The target is an Actinomycetota protein containing a methyltransferase type 11 domain. Its site combines an exposed β-strand edge with a neighbouring helix and loop, and the design directed against it is a 92-residue minibinder.

Target sequence: MTDQQQPVHTDRRRAESFGGSAGAYDRHRPRYPEPLIAELISGRPRVLDVGAGTGIAAAQLAAAGAQVLAVEPDARMAQVAAAKGIEVEVATFENWQPQGRTFDLVLFAQSFHWVEPTTALQKVLTVLAPAGRLALVWNRIEPTVPTQNDLDTVYSDFMDTARRPSIDTEDTVSPIVEKSGYRVRHMHFLERRHFTTQAYLDMVFTYSNHLTLDPAQRDELRSRLEEKIGDGGVDTKNDALAVICTPVT

Starting binder sequence: MSRRRLRNVYARPVTPDIVEGVFEDGIFYYVKLEPDDPELRRQLIAEALVELMDERGLDLDPADVRILPPDEPVEGDEFAPLRERLRALAEA

At the outset, the binder's third strand pairs with the target strand around His188 and Leu190. Its first helix lies beside target Arg140, Glu170, Arg192 and Lys237, and its second rests on target Pro35, Ala38 and Glu39. All structures and binding effects described here come from computation, with none measured experimentally.

## Mutant G26S

Once G26S is made, the predicted interaction with the target is severely undermined. Binder Gly26, in the loop before the third strand, has no stable target contact, yet serine leaves the complex without a reliable pose. The loop may need a backbone conformation that glycine adopts more easily.

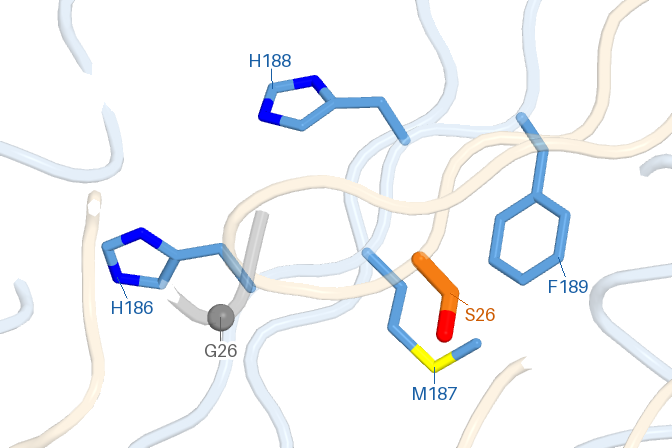
G26S overlaid on the earlier pose near target His186 to Phe189, with the old side chain gray, the new one orange and target residues blue. Only one of the repeated predictions is pictured each time, with dashes for its possible hydrogen bonds; a bond that most other predictions lack is treated as absent in the text.

## Mutant E51Y

With E51Y, the binder is likely on par with the starting design. In its first helix, Glu51 forms a salt bridge with target Arg192, whereas tyrosine packs against and hydrogen-bonds to target Asp239. Binder Leu52 gains target His188, while binder Glu55 loses its bridge to target Lys237. These exchanges appear to cancel, and the mutation is not kept.

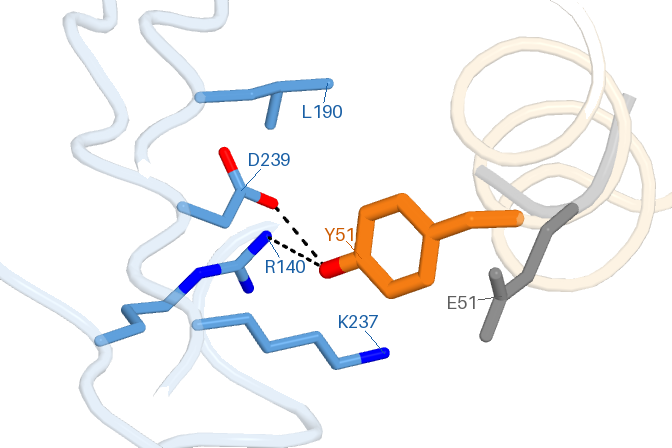
E51Y near target Lys237 and Asp239, with the old binder overlaid on the new pose.

## Mutant F28Y

Once the F28Y variant is adopted, the binder is predicted to bind more loosely. Phe28, on the pairing strand, packs against target Met187 and makes a backbone hydrogen bond to His188. Tyrosine retains both, adding packing with target Arg185 and a backbone bond to His186. These gains do not explain the decline, and Phe28 stays.

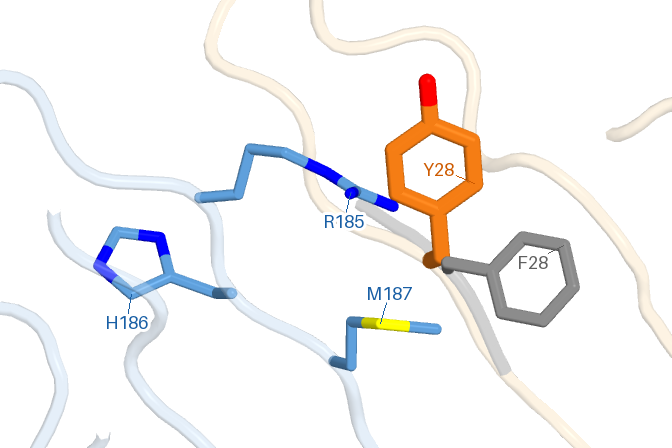
F28Y beside target Arg185, His186 and Met187.

## Mutant L89D

The binder bearing L89D is expected to stick about as well as the best design so far. Leu89, in the second helix, only grazes target Glu34 and Ala38. Aspartate places a like charge near Glu34, perhaps tolerated because the position is peripheral. The mutation is not retained.

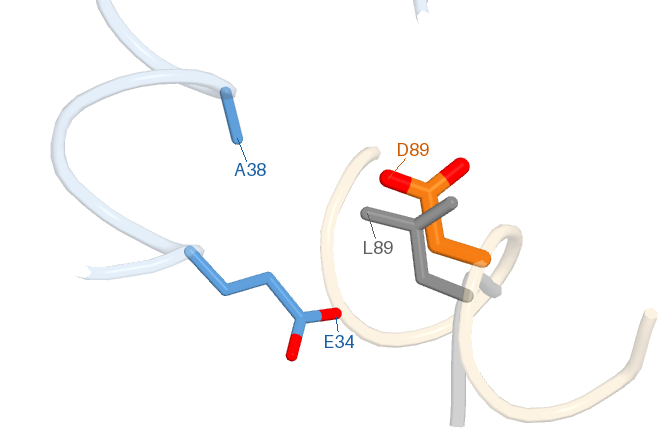
L89D beside target Glu34 and Ala38.

## Mutant R56Y

For R56Y, predicted binding improves. Arg56, in the binder's first helix, bridges to target Glu170 and hydrogen-bonds to His188, but sits near the like-charged Arg140. Tyrosine keeps a hydrogen bond to His188 and packs against both it and His186. Binder Glu55 switches its salt bridge from target Lys237 to Arg140, and binder Leu52 gains target His188. Better histidine packing and relief of the repulsion plausibly outweigh the lost bridge to Glu170. R56Y is carried forward.

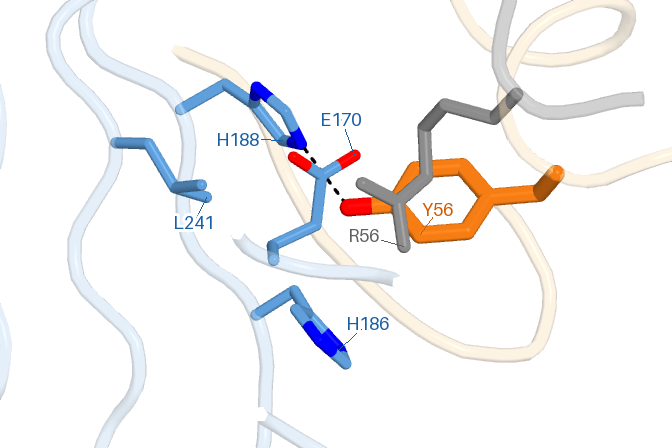
R56Y near target Glu170, His186 and His188, with the old binder overlaid on the new pose.

## Mutant I27D

Computationally, the binder carrying I27D binds far less favorably than the best design so far. Ile27, on the pairing strand, packs against target Met187 and forms a backbone hydrogen bond with His188. With aspartate, no dependable pose emerges. Replacing a hydrophobic, strand-favoring residue with a charged one may destabilize the pairing.

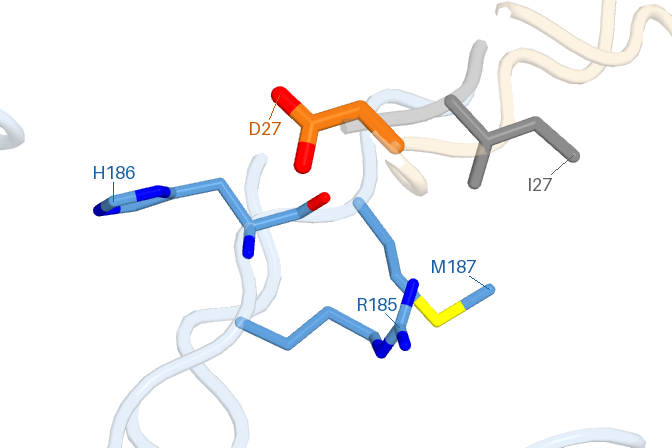
I27D near target Arg185, His186 and Met187.

## Mutant E55F

Once E55F is made, the modelled interaction is strengthened. Binder Glu55 bridges to target Arg140 but lies close to the acidic Glu170 and Asp239. Phenylalanine instead packs against target Arg140 and loop residues Ile167, Thr169, Glu170 and Asp171, and binder Tyr56 also reaches Asp171. The neutral ring probably helps by covering this surface and removing the repulsion. E55F joins R56Y in the best design so far.

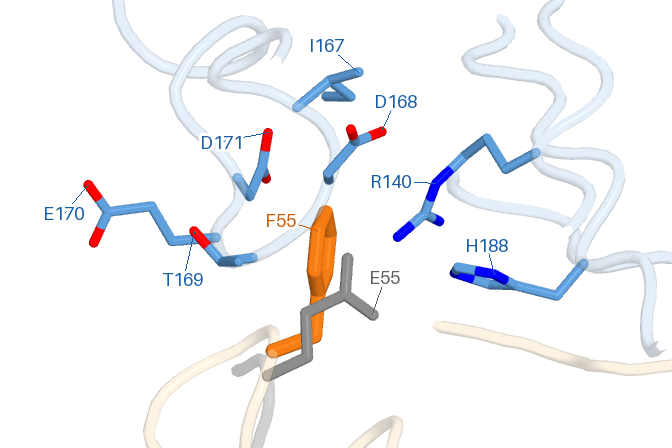
E55F beside target Arg140, His188 and the loop from Ile167 to Asp171.

## Mutant I27R

With I27R, the binder is likely much poorer than the best design so far. Here Ile27 only brushes target His186 and His188. Arginine forms a salt bridge with target Glu170, but the pose shifts, and binder Leu44, Leu52 and Phe55 lose target Arg192, His188 and Thr169, respectively. Neither charge seems to suit this strand position.

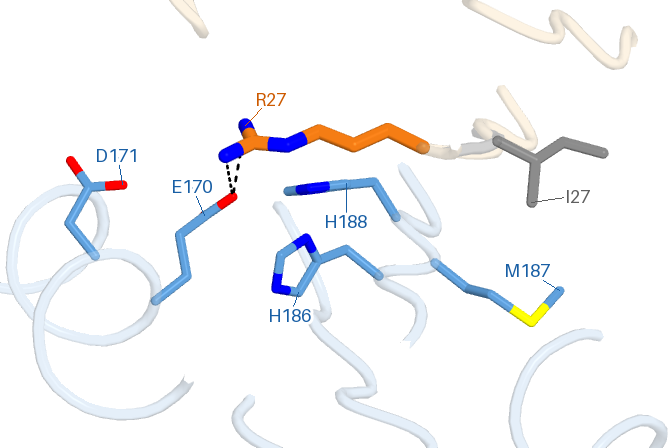
I27R near target Glu170, Asp171 and His186 to His188.

## Mutant D25T

The D25T variant is predicted to bind much more loosely. Neither residue at this binder loop position contacts the target consistently, but binder Phe55 loses target Thr169, and both Phe55 and Tyr56 lose target Asp171. The effect seems indirect, possibly through the shape of the binder's loop.

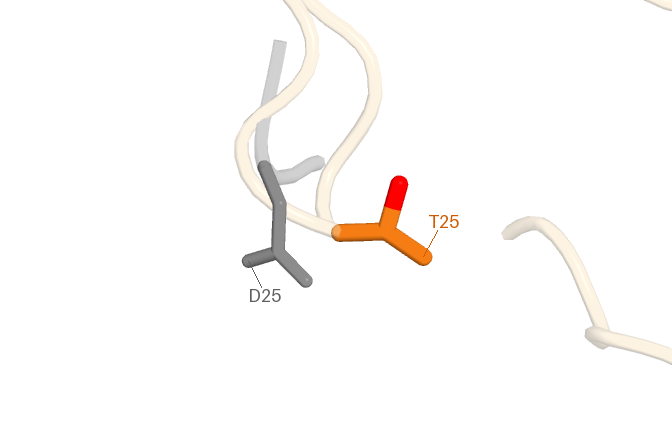
D25T, with no target residue close enough to be drawn.

## Mutant L82F

The binder bearing L82F is expected to stick less well than the best design so far. Leu82, in the second helix, rests on target Ala38 and Glu39. Phenylalanine keeps these contacts and extends to target Met187 and Phe189. The extra reach brings no benefit, perhaps because the ring fits poorly between the target's helix and strand.

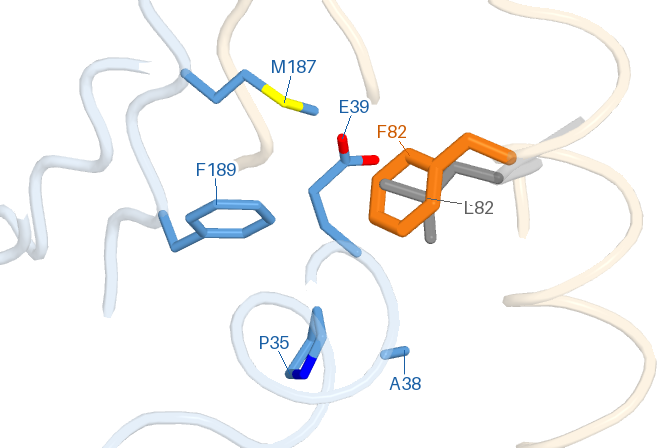
L82F among target Pro35, Ala38, Glu39, Met187 and Phe189.

## Mutant F55W

For F55W, predicted binding worsens sharply. Binder Phe55 covers target Arg140 and the adjacent loop, whereas tryptophan lies against Leu190 and Asp239. Neighbouring contacts rearrange, with binder Leu52 moving from target His188 to Leu190 and binder Glu51 from target Lys237 to Arg192. The larger ring apparently cannot occupy phenylalanine's place.

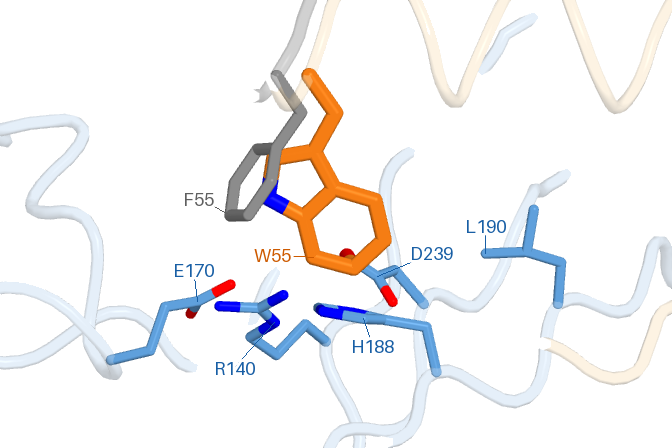
F55W near target Arg140, Glu170, Leu190 and Asp239, with the old binder overlaid on the new pose.

## Mutant E51F

Computationally, the binder carrying E51F compares unfavorably with the best design so far. Binder Glu51, now bridged to target Lys237, gives way to a ring that packs on Asp239. Binder Phe55 and Tyr56 also lose some contact with the target loop. Unlike the tyrosine tolerated earlier, phenylalanine cannot hydrogen-bond to Asp239, although the differing backgrounds limit that comparison.

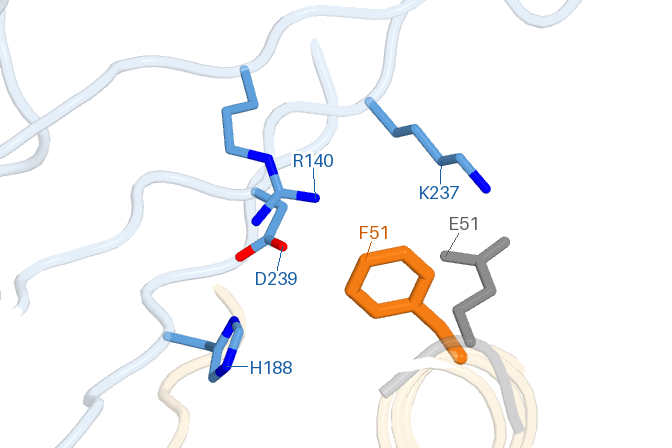
E51F near target Arg140, His188, Lys237 and Asp239.

## Mutant Y56F

Once Y56F is made, the predicted interaction is greatly weakened. Binder Tyr56 packs against target Asp171, His186 and His188, and hydrogen-bonds to His188. Phenylalanine lacks that bond and touches His188 and Asp239 in a shifted pose, while binder Glu51 loses its bridge to target Lys237. Since only a hydroxyl is removed, that group probably helps position the first helix.

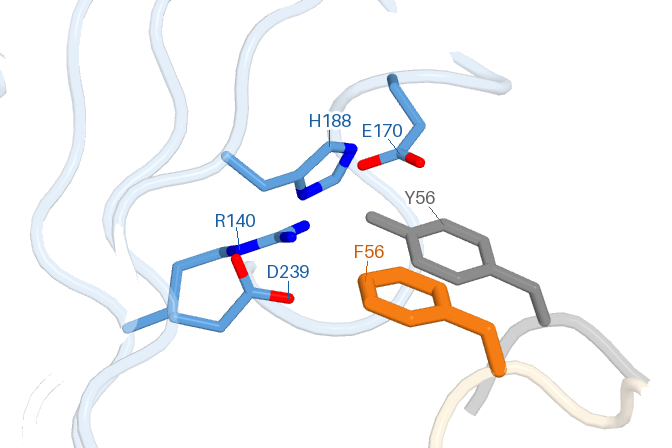
Y56F near target Arg140, Glu170, His188 and Asp239, with the old binder overlaid on the new pose.

## Mutant L86F

With L86F, the binder is likely far poorer than the best design so far. Leu86, in the second helix, packs against target Pro35. Phenylalanine also reaches target Phe189, but binder Leu82 loses target Ala38, suggesting that the added bulk disturbs how the helices meet.

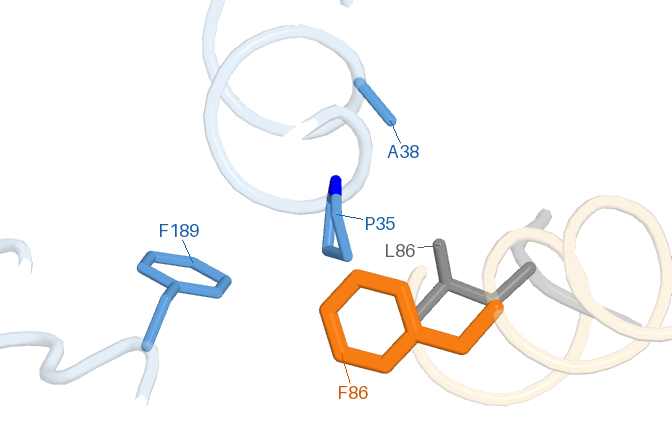
L86F beside target Pro35, Ala38 and Phe189.

## Mutant F55I

Once F55I is adopted, the binder is modelled to bind more loosely. Of the target surface covered by Phe55, isoleucine retains only Glu170, and binder Tyr56 moves from target Asp171 to Glu170. Hydrophobicity alone seems insufficient, as the branched side chain lacks the ring's reach and flat face.

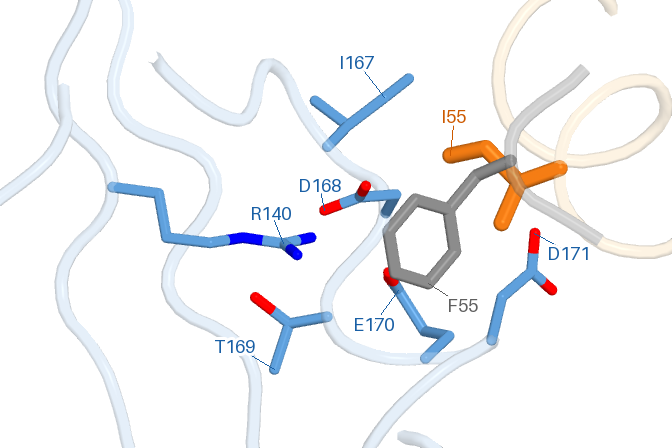
F55I beside target Arg140 and the loop from Ile167 to Asp171.

## Mutant L82V

The binder bearing L82V is expected to stick less well than the best design so far. Valine gives up leucine's packing on target Ala38 and Glu39 and touches Met187 instead. With both smaller and larger replacements disfavored, leucine appears well sized for this space.

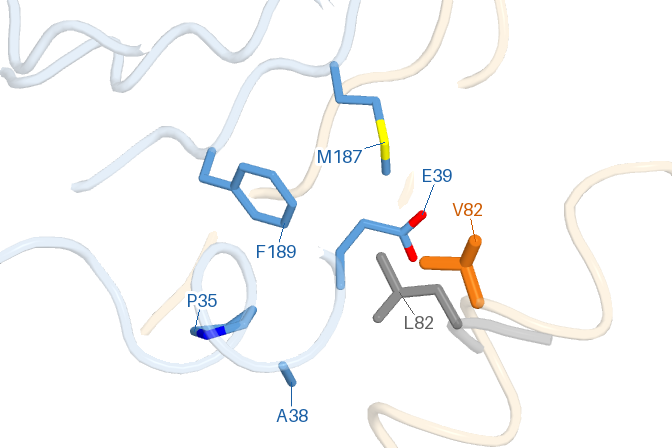
L82V among target Pro35, Ala38, Glu39, Met187 and Phe189.

## Mutant Y10K

For Y10K, predicted binding improves. The position lies in the binder's first strand, and neither tyrosine nor lysine makes a persistent target contact, so the contacts leave the gain unexplained. Y10K is kept.

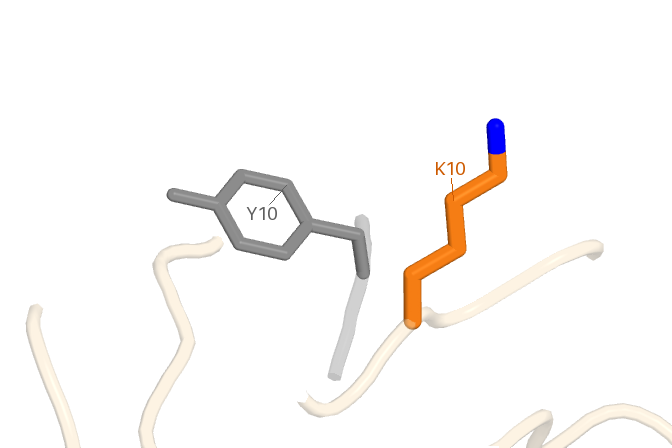
Y10K, with no target residue close enough to be drawn.

## Final design and target preferences

The best design overall carries Y10K, E55F and R56Y, and is predicted to bind far better than the starting design, with a confidently modelled interface.

Final binder sequence: MSRRRLRNVKARPVTPDIVEGVFEDGIFYYVKLEPDDPELRRQLIAEALVELMDFYGLDLDPADVRILPPDEPVEGDEFAPLRERLRALAEA

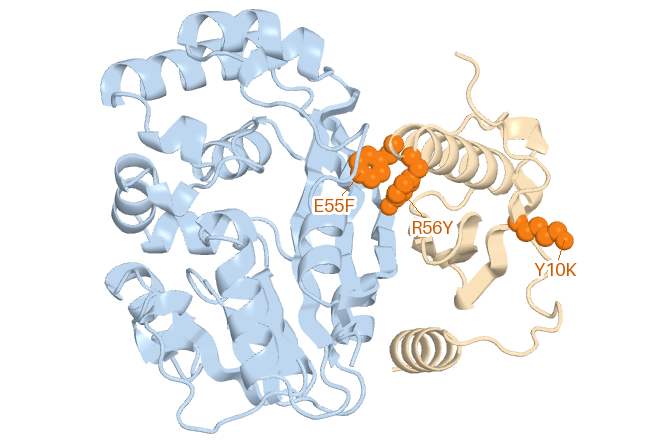
The final complex, with the target pale blue, the binder pale orange and side chains that differ from the start as orange spheres.

The predictions favor a binder that extends the target's sheet, here through backbone hydrogen bonds from Gly26, Phe28, Tyr30 and Lys32 to target His186, His188 and Leu190. They favor keeping Asp25 and Gly26 in the binder's loop, followed by uncharged Ile27 and by phenylalanine rather than tyrosine at position 28.

On the first helix, the models prefer phenylalanine at position 55, against target Arg140 and the Ile167 to Glu170 loop, and tyrosine at 56, packing on the target histidines and hydrogen-bonding to His188. Position 51 appears to want a side chain capable of a salt bridge or hydrogen bond. On the second helix, leucines at 82 and 86 suit target Pro35, Ala38 and Glu39. Lysine is preferred to tyrosine at binder position 10, for unclear reasons.

The predictions disfavor charge at binder position 27, tryptophan or isoleucine at 55, loss of the hydroxyl at 56, extra bulk at 82 or 86, and the smaller valine at 82. Added contacts alone do not reliably improve predicted binding at this site.